# Designing a minibinder for a Zoogloeaceae cytochrome c domain-containing protein

Target sequence: MRPNASARHLTSRVVPALIACLTSGIAAADTARQGEQVYEEVCAACHGRGVARAPQLGDRRQWAPLIREGQPTLTAHAWVGIRGMPPRGGRADLSLEAFAGGVAYMAQRAGANWQPPDPALLKRIEAEVRKREARLKARGGKAD

Starting binder sequence: SKAEKRQVKANIAEVQGLIDDHERKLASGKGLTEKEAKKMRSEIKIWRASIATYKMRYPDVLAQ

Predicted structure:
Amino acid sequence: MRPNASARHLTSRVVPALIACLTSGIAAADTARQGEQVYEEVCAACHGRGVARAPQLGDRRQWAPLIREGQPTLTAHAWVGIRGMPPRGGRADLSLEAFAGGVAYMAQRAGANWQPPDPALLKRIEAEVRKREARLKARGGKAD
Amino acid sequence: SKAEKRQVKANIAEVQGLIDDHERKLASGKGLTEKEAKKMRSEIKIWRASIATYKMRYPDVLAQ
Repeated sequence: MRPNASARHLTSRVVPALIACLTSGIAAADTARQGEQVYEEVCAACHGRGVARAPQLGDRRQWAPLIREGQPTLTAHAWVGIRGMPPRGGRADLSLEAFAGGVAYMAQRAGANWQPPDPALLKRIEAEVRKREARLKARGGKAD
Repeated sequence: SKAEKRQVKANIAEVQGLIDDHERKLASGKGLTEKEAKKMRSEIKIWRASIATYKMRYPDVLAQ
């Protein structure tokens, strides 16, 4: 009879590694779909056809100066709200991470290489959000 | 600027018109699935938030 210990060790090592790889792949695909889904469910109300001069999805000319602001700055301004764009895109139940995924999706459609933010980028976005909120609070929420 | 305030008034009117169109379609109920009606109600909420944001940011636009 051949040694049982060698067969057990090989099967044990293979099974845990395969499970870990599958769970990692599922999480990454869900994050990418979340940005497009946020766009379709929330952002498209204005950005699909450029309602009230909202920068329209896929319009590289309208988006070029926005993309030049950089991902943390643009995301924070949109999150807090600017001009007629409401805070959180008009959905109070949206997390900052989900919202930022929608922003990255729209910027990608206009030629940017932006990705949904990692935790370090989220912290930079949060810092910009606090800065803008403080500015607006000091002004009573009014535009200049 | 005066030009910016005129543009804000025009944008509010455009968004209000979209809300009114959706509300009219929802009230009639003709040819709408539940999915379409739910999407229209969601869009109305977003557009109302936009108008509220304009009023907060530009309080003198509607005072005139």

All structures and binding changes here are a computer model's predictions, not measurements.

## The two binder helices

Step 1. What happens on swapping binder glycine 17 to alanine, tyrosine 54 to phenylalanine and methionine 56 to glutamate? Gly17, in helix 1, makes no steady contact. In helix 2, Tyr54 rests on target Arg83 and Gly84, and Met56 grazes target Gly141 and Lys142.

Prediction: Predicted affinity is about unchanged, so the starting design remains the template, the best design so far. Phe54 keeps tyrosine's contacts and adds target Ala52, suggesting that the hydroxyl is dispensable.

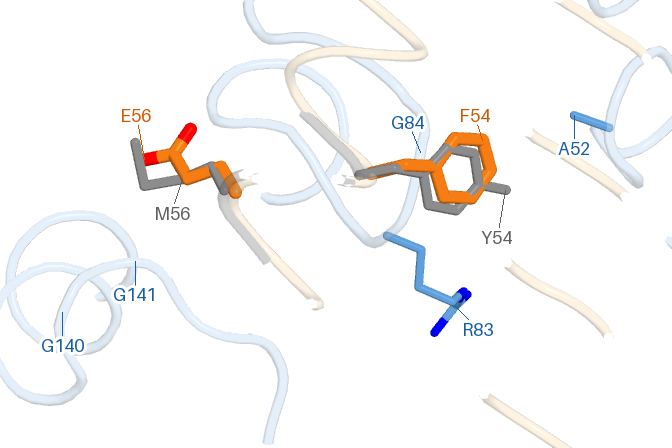
Tyrosine 54 to phenylalanine and methionine 56 to glutamate near target Arg83, Gly84 and Gly141, with old side chains gray, new ones orange and target residues blue. Each close-up shows one of several predicted models, with close polar atoms joined by dashes; the discussion ignores those that don't recur across predictions.

Step 2. What about asparagine 11 to glutamine, glutamate 14 to alanine and arginine 57 to tyrosine? Binder Asn11 and Glu14 hydrogen-bond to the backbone of target Ala52, while Arg57 bonds to target Gly141 and Ala143.

Prediction: The swaps are predicted to weaken binding. Those bonds disappear, a likely cost, although Tyr57 finds the backbone of target Gly81.

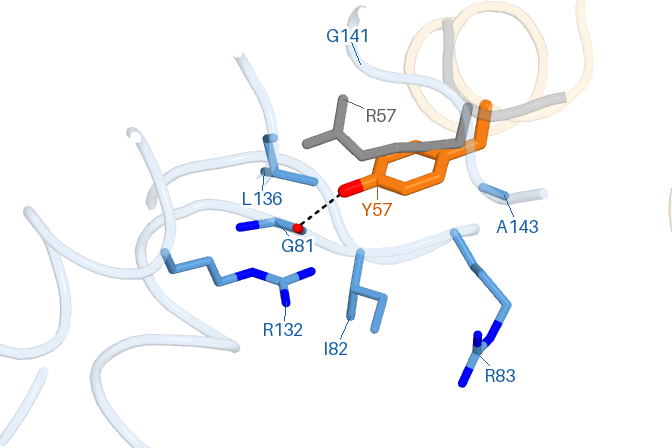
Arginine 57 to tyrosine, with target Gly81, Arg83, Gly141 and Ala143.

Step 3. How do glutamine 7 to glutamate, tyrosine 54 to asparagine and methionine 56 to leucine fare? Binder Gln7 hydrogen-bonds to target Arg53, Tyr54 covers target Arg83 and Gly84, and Met56 is peripheral.

Prediction: Predicted affinity is lower. Glu7 forms a salt bridge with target Arg53, but Asn54 hardly reaches the surface the ring covered, which may outweigh it.

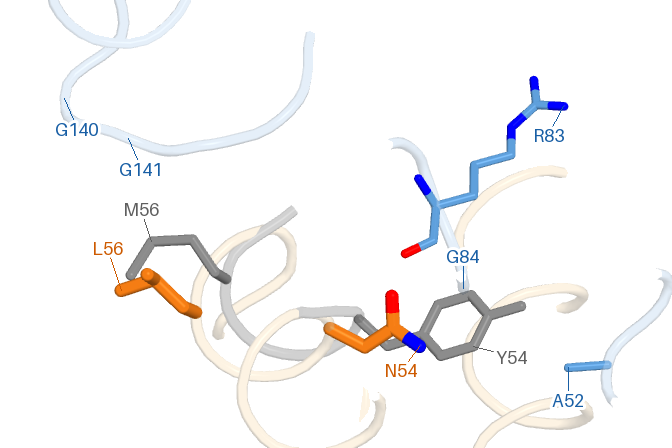
Tyrosine 54 to asparagine and methionine 56 to leucine, with target Arg83, Gly84 and Gly141.

Step 4. What follows from asparagine 11 to aspartate, tyrosine 54 to histidine and methionine 56 to phenylalanine? The old residues respectively bond to target Ala52, cover Arg83 and Gly84, and brush Gly141 and Lys142.

Prediction: Predicted affinity increases, and this design becomes the template. Asp11 pairs with the positive charge of target Arg53, while His54 and Phe56 lie against target Gly84 and Gly141. Glycines leave backbone exposed, which may suit flat rings, but no swap can be credited alone.

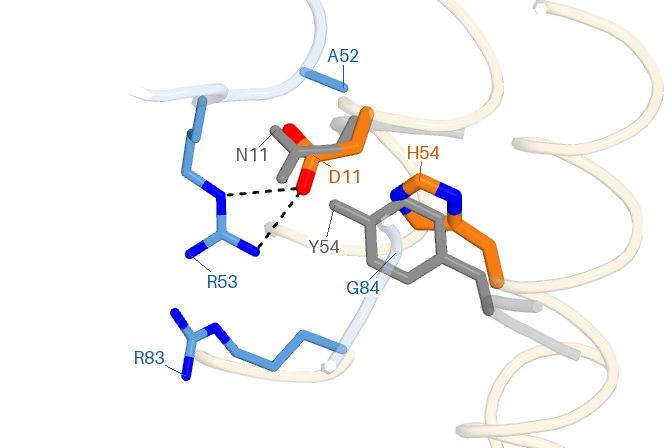
Asparagine 11 to aspartate and tyrosine 54 to histidine, with target Ala52, Arg53 and Gly84.

Step 5. What if aspartate 11 goes to tyrosine, phenylalanine 56 to isoleucine and proline 59 to leucine? These binder residues currently meet target Arg53, Gly141 and Lys142, respectively.

Prediction: The changes are predicted to destabilize the complex greatly. Tyr11 loses the salt bridge and may be too bulky beside target Ala52. Ile56 and Leu59 make little contact, though binder Asp60 now pairs with target Lys142.

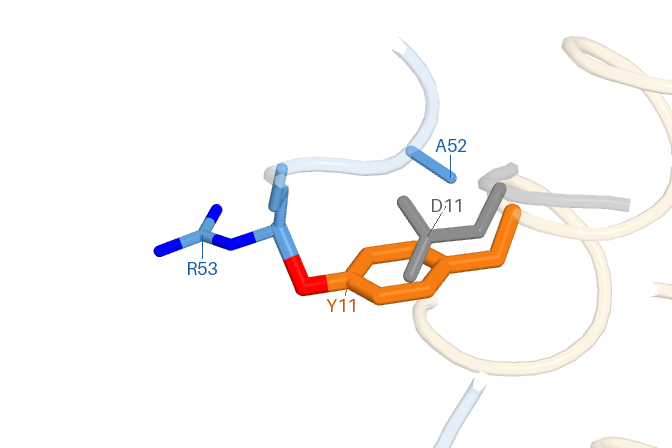
Aspartate 11 to tyrosine, with target Ala52 and Arg53.

## Around the target's Pro86 loop

Step 6. What comes of isoleucine 46 to valine, serine 50 to glycine and arginine 57 to phenylalanine? Binder Ile46 sits against target Val42, Ala45 and Arg91, Ser50 bonds to target Gly84, and Arg57 to target Gly141 and Ala143.

Prediction: Predicted affinity falls sharply. Val46 retains only target Ala45, and the hydrogen bonds at 50 and 57 vanish. Glycine may also loosen the helix.

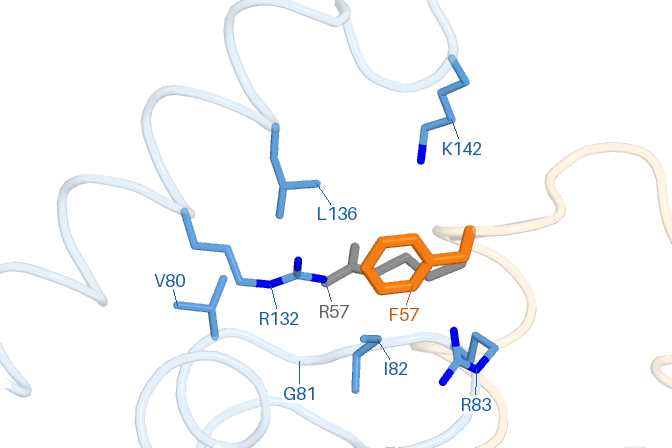
Arginine 57 to phenylalanine, with target Gly81, Ile82, Arg83 and Leu136.

Step 7. How does the binder respond to alanine 49 to methionine, tyrosine 58 to aspartate and aspartate 60 to proline? Ala49 touches target Pro86, Tyr58 lies on target Arg83 and Ala143, and Asp60 has no steady partner.

Prediction: This set is predicted to impair binding severely. Met49 extends to target Gly90, but Asp58 loses contact and binder Arg57 loses its backbone bonds, probably loosening this end.

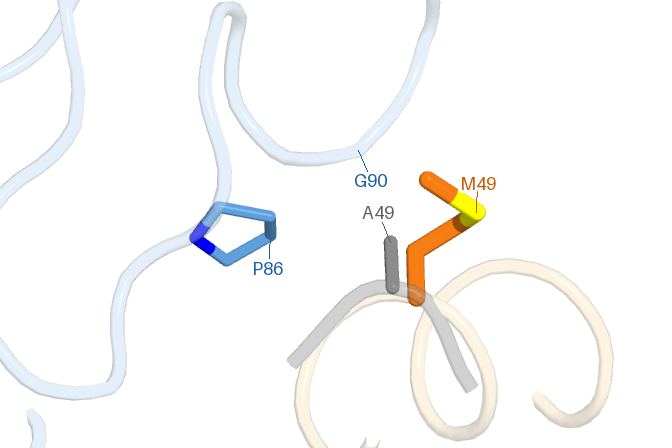
Alanine 49 to methionine, with target Pro86 and Gly90.

Step 8. What about glutamate 14 to asparagine, threonine 53 to leucine and aspartate 60 to serine? Binder Glu14 meets target Val51 and Ala52, Thr53 nestles against target Gly84, Met85 and Pro86, and Asp60 is free.

Prediction: Predicted affinity is much lower. Asn14 loses contact, and Leu53 shifts toward target Pro87, perhaps fitting the loop poorly. Ser60 bonds to target Asp144 without making up the difference.

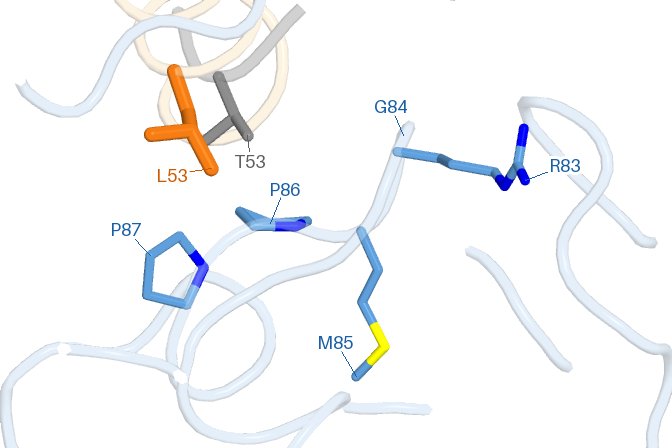
Threonine 53 to leucine, with target Gly84, Met85, Pro86 and Pro87.

Step 9. What is the effect of aspartate 11 to asparagine, serine 50 to asparagine and phenylalanine 56 to leucine? The old residues respectively pair with target Arg53, bond to Gly84 and rest on Gly141.

Prediction: Predicted binding holds roughly steady, and the template stays. Asn50 preserves the bond to target Gly84. The salt bridge and the packing at 56 fade, so neither seems essential.

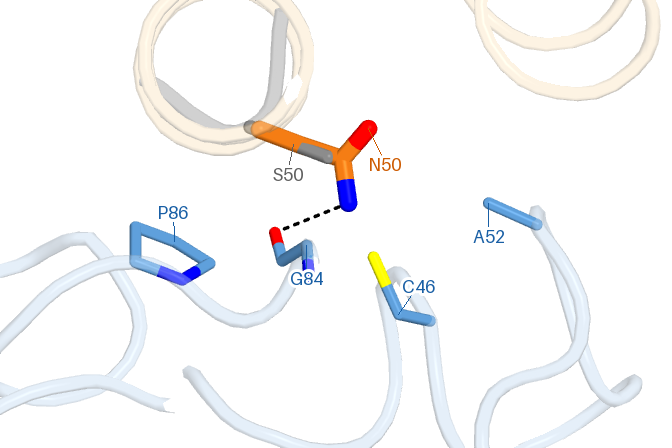
Serine 50 to asparagine, with target Gly84 and Pro86.

Step 10. How do glutamate 14 to asparagine, valine 15 to tyrosine and alanine 49 to isoleucine fare? Binder Glu14 contacts target Val51 and Ala52, Val15 skims them, and Ala49 meets target Pro86.

Prediction: They are predicted to weaken binding greatly. Tyr15 and Ile49 gain contact, yet binder Ser50 and Thr53 lose their hold on target Gly84. Added bulk may push helix 2 out of place.

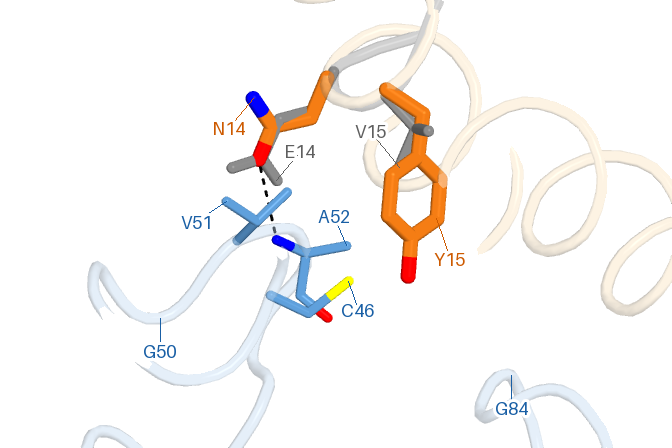
Glutamate 14 to asparagine and valine 15 to tyrosine, with target Val51 and Ala52.

Step 11. What happens with aspartate 11 to tyrosine, glutamate 14 to arginine and threonine 53 to asparagine? These binder residues engage target Ala52 and Arg53, Val51 and Ala52, and Gly84 through Pro86, respectively.

Prediction: Predicted affinity decreases steeply. The binder cannot be placed reliably, so contacts offer no explanation. Removing acids and adding positive charge near target Arg53 may contribute.

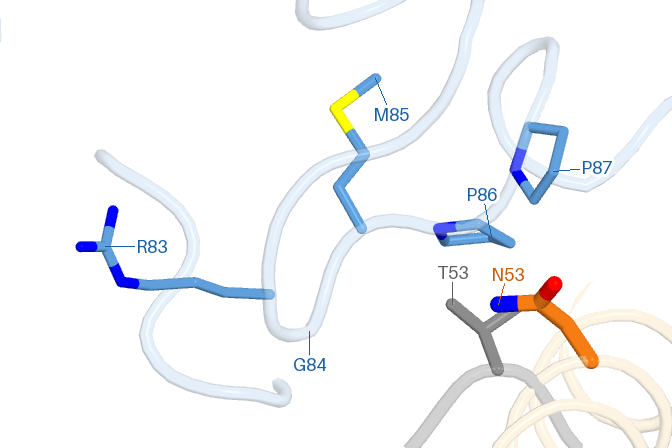
Threonine 53 to asparagine, with target Gly84, Met85 and Pro86.

## The target's C-terminal tail and Val51 loop

Step 12. What about glutamate 4 to lysine, glutamate 14 to threonine and phenylalanine 56 to leucine? Binder Glu4 has no steady contact, Glu14 meets target Val51 and Ala52, and Phe56 touches target Gly141.

Prediction: Predicted affinity barely moves, leaving the template in place. Leu56 still reaches target Gly141. Thr14 makes no steady contact, so glutamate's interactions appear dispensable here.

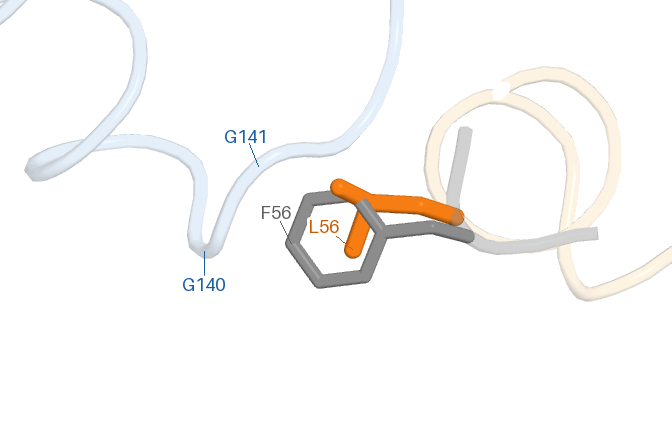
Phenylalanine 56 to leucine, with target Gly140 and Gly141.

Step 13. What follows from isoleucine 46 to serine, arginine 57 to glutamate and tyrosine 58 to histidine? Binder Ile46 covers target Val42, Ala45 and Arg91, Arg57 bonds to the target's tail, and Tyr58 lies on target Arg83 and Ala143.

Prediction: The complex is predicted to be strongly destabilized. Ser46 and His58 make little contact, and Glu57 bonds to target Arg83 and Gly84 instead of the tail. Lost hydrophobic packing is a plausible cause.

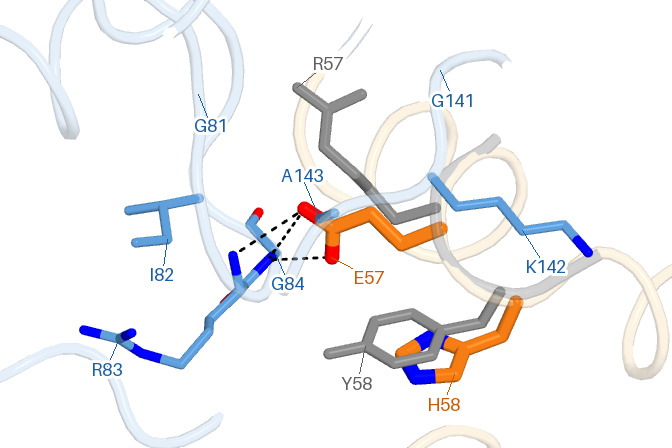
Arginine 57 to glutamate and tyrosine 58 to histidine, with target Arg83, Gly84 and Ala143.

Step 14. What if valine 8 goes to isoleucine, histidine 54 to serine and tyrosine 58 to histidine? Binder Val8 grazes target Arg53, His54 rests on target Gly84, and Tyr58 on target Arg83 and Ala143.

Prediction: Predicted affinity decreases. Ser54 and His58 only skim the target, and binder Thr53 slips off target Gly84 and Met85. The smaller side chains probably leave this loop poorly covered.

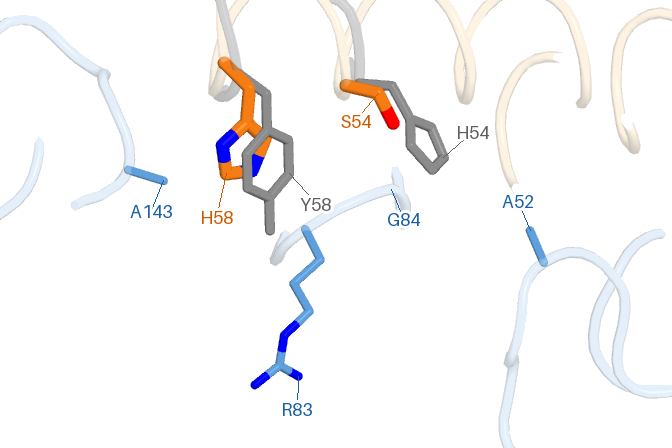
Tyrosine 58 to histidine and histidine 54 to serine, with target Arg83, Gly84 and Ala143.

Step 15. How do valine 15 to leucine, glutamate 36 to aspartate and proline 59 to alanine fare? Binder Val15 brushes target Val51 and Ala52, Glu36 has no steady partner, and Pro59 touches target Lys142.

Prediction: The swaps are predicted to strengthen binding, giving a new template. The longer Leu15 settles against target Val51 and Ala52. Ala59 leaves target Lys142, which forms a salt bridge with binder Asp60. Either change could contribute.

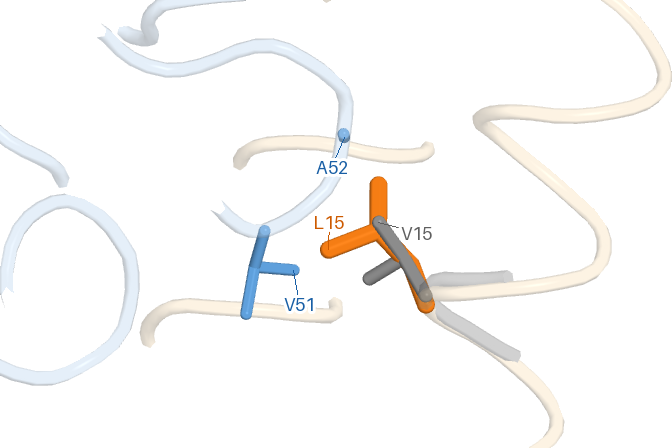
Valine 15 to leucine, with target Val51 and Ala52.

Step 16. What comes of leucine 15 to serine, lysine 38 to arginine and phenylalanine 56 to methionine? Binder Leu15 meets target Val51 and Ala52, Lys38 is free, and Phe56 touches target Gly141.

Prediction: Predicted affinity is similar, and the template stays. Ser15 and Met56 make only glancing contact, and binder Ser50 loses its bond to target Gly84. This cautions against crediting leucine for the previous gain.

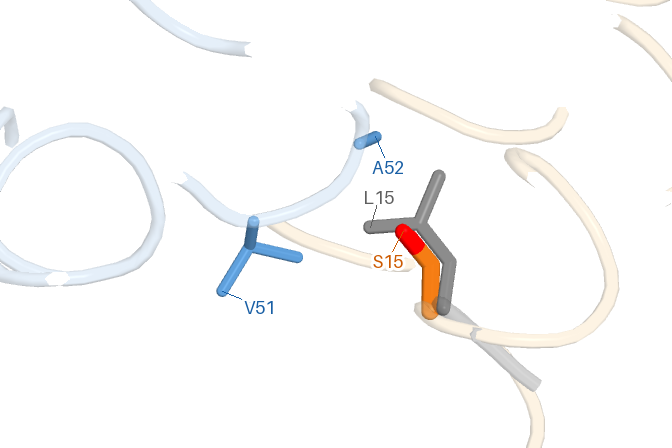
Leucine 15 to serine, with target Val51 and Ala52.

Step 17. What about glutamate 43 to aspartate, phenylalanine 56 to leucine and tyrosine 58 to glutamate? Binder Glu43 grazes target Ala45, Phe56 meets target Gly141, and Tyr58 covers target Arg83 and Ala143.

Prediction: Predicted affinity drops steeply. Leu56 and Glu58 lose contact, and binder Arg57 releases the target's tail. Since Leu56 is tolerated in steps 9 and 12, losing tyrosine is the likelier cause.

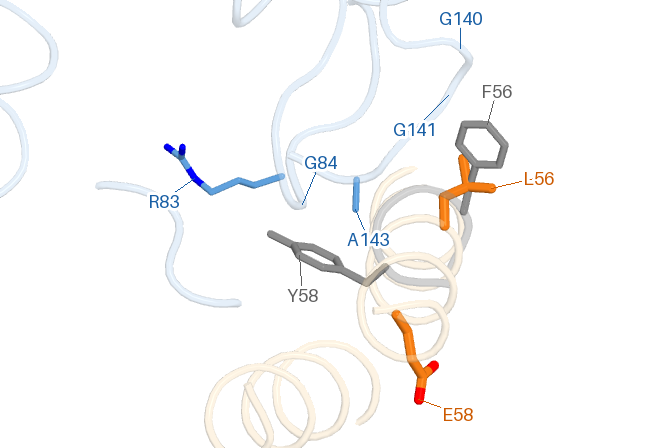
Tyrosine 58 to glutamate and phenylalanine 56 to leucine, with target Arg83, Gly141 and Ala143.

Step 18. What happens on swapping glutamine 7 to glutamate, aspartate 11 to proline and glutamate 14 to aspartate? Binder Gln7 and Asp11 engage target Arg53, and Glu14 meets target Val51 and Ala52.

Prediction: These are predicted to impair binding. Glu7 takes over the salt bridge, but Asp14 loses contact, and proline, lacking a backbone NH, may disturb helix 1.

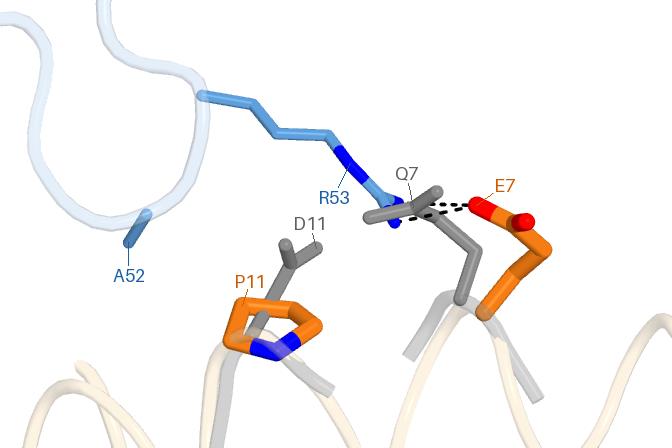
Aspartate 11 to proline and glutamine 7 to glutamate, with target Ala52 and Arg53.

Step 19. How do alanine 49 to leucine, arginine 57 to glutamate and tyrosine 58 to phenylalanine fare? Binder Ala49 touches target Pro86, and Tyr58 target Arg83 and Ala143. Arg57 bonds to the tail while sitting near the like charge of target Arg132.

Prediction: Predicted affinity is far lower. Glu57 removes the like-charge pairing but loses the bond to target Gly141, and Phe58 leaves target Ala143. Leu49 reaches target Gly90 and may crowd that loop.

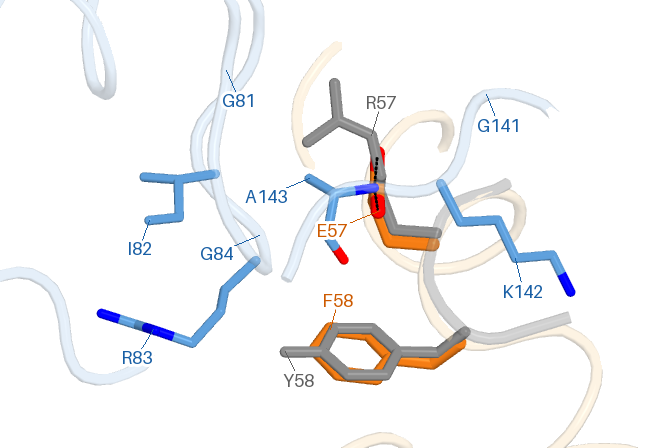
Arginine 57 to glutamate and tyrosine 58 to phenylalanine, with target Arg83, Gly141 and Ala143.

## The whole interface

The best design comes from step 15 and carries Asp11, Leu15, Asp36, His54, Phe56 and Ala59. Its interface is confidently modelled, and its predicted affinity is far higher than at the start.

Final binder sequence: SKAEKRQVKADIAELQGLIDDHERKLASGKGLTEKDAKKMRSEIKIWRASIATHKFRYADVLAQ

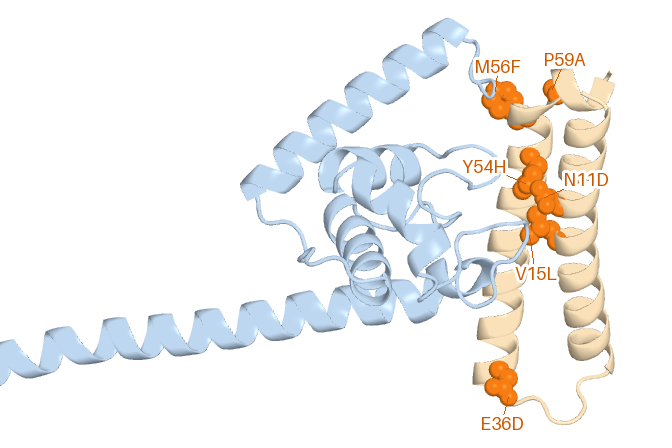
The final complex, with the target pale blue, the binder pale orange and changed side chains as orange spheres.

Because swaps come in groups, preferences at single positions are inferences. On binder helix 2, the predictions favor hydrophobic Ile46 against target Val42 and Ala45, small Ala49 beside target Pro86, and serine or asparagine at 50, Thr53 and a ring at 54 along the target's Gly84 loop. They also favor keeping Arg57 and Tyr58 against target Arg83 and the tail, with Asp60 near target Lys142. On helix 1, they favor aspartate or asparagine at 11 by target Ala52 and Arg53, and glutamate or threonine at 14. Binder positions 15 and 56 are more forgiving.

The predictions argue against bulk at binder position 49, tyrosine or proline at 11, smaller side chains at 46, and replacing Thr53, Arg57 or Tyr58.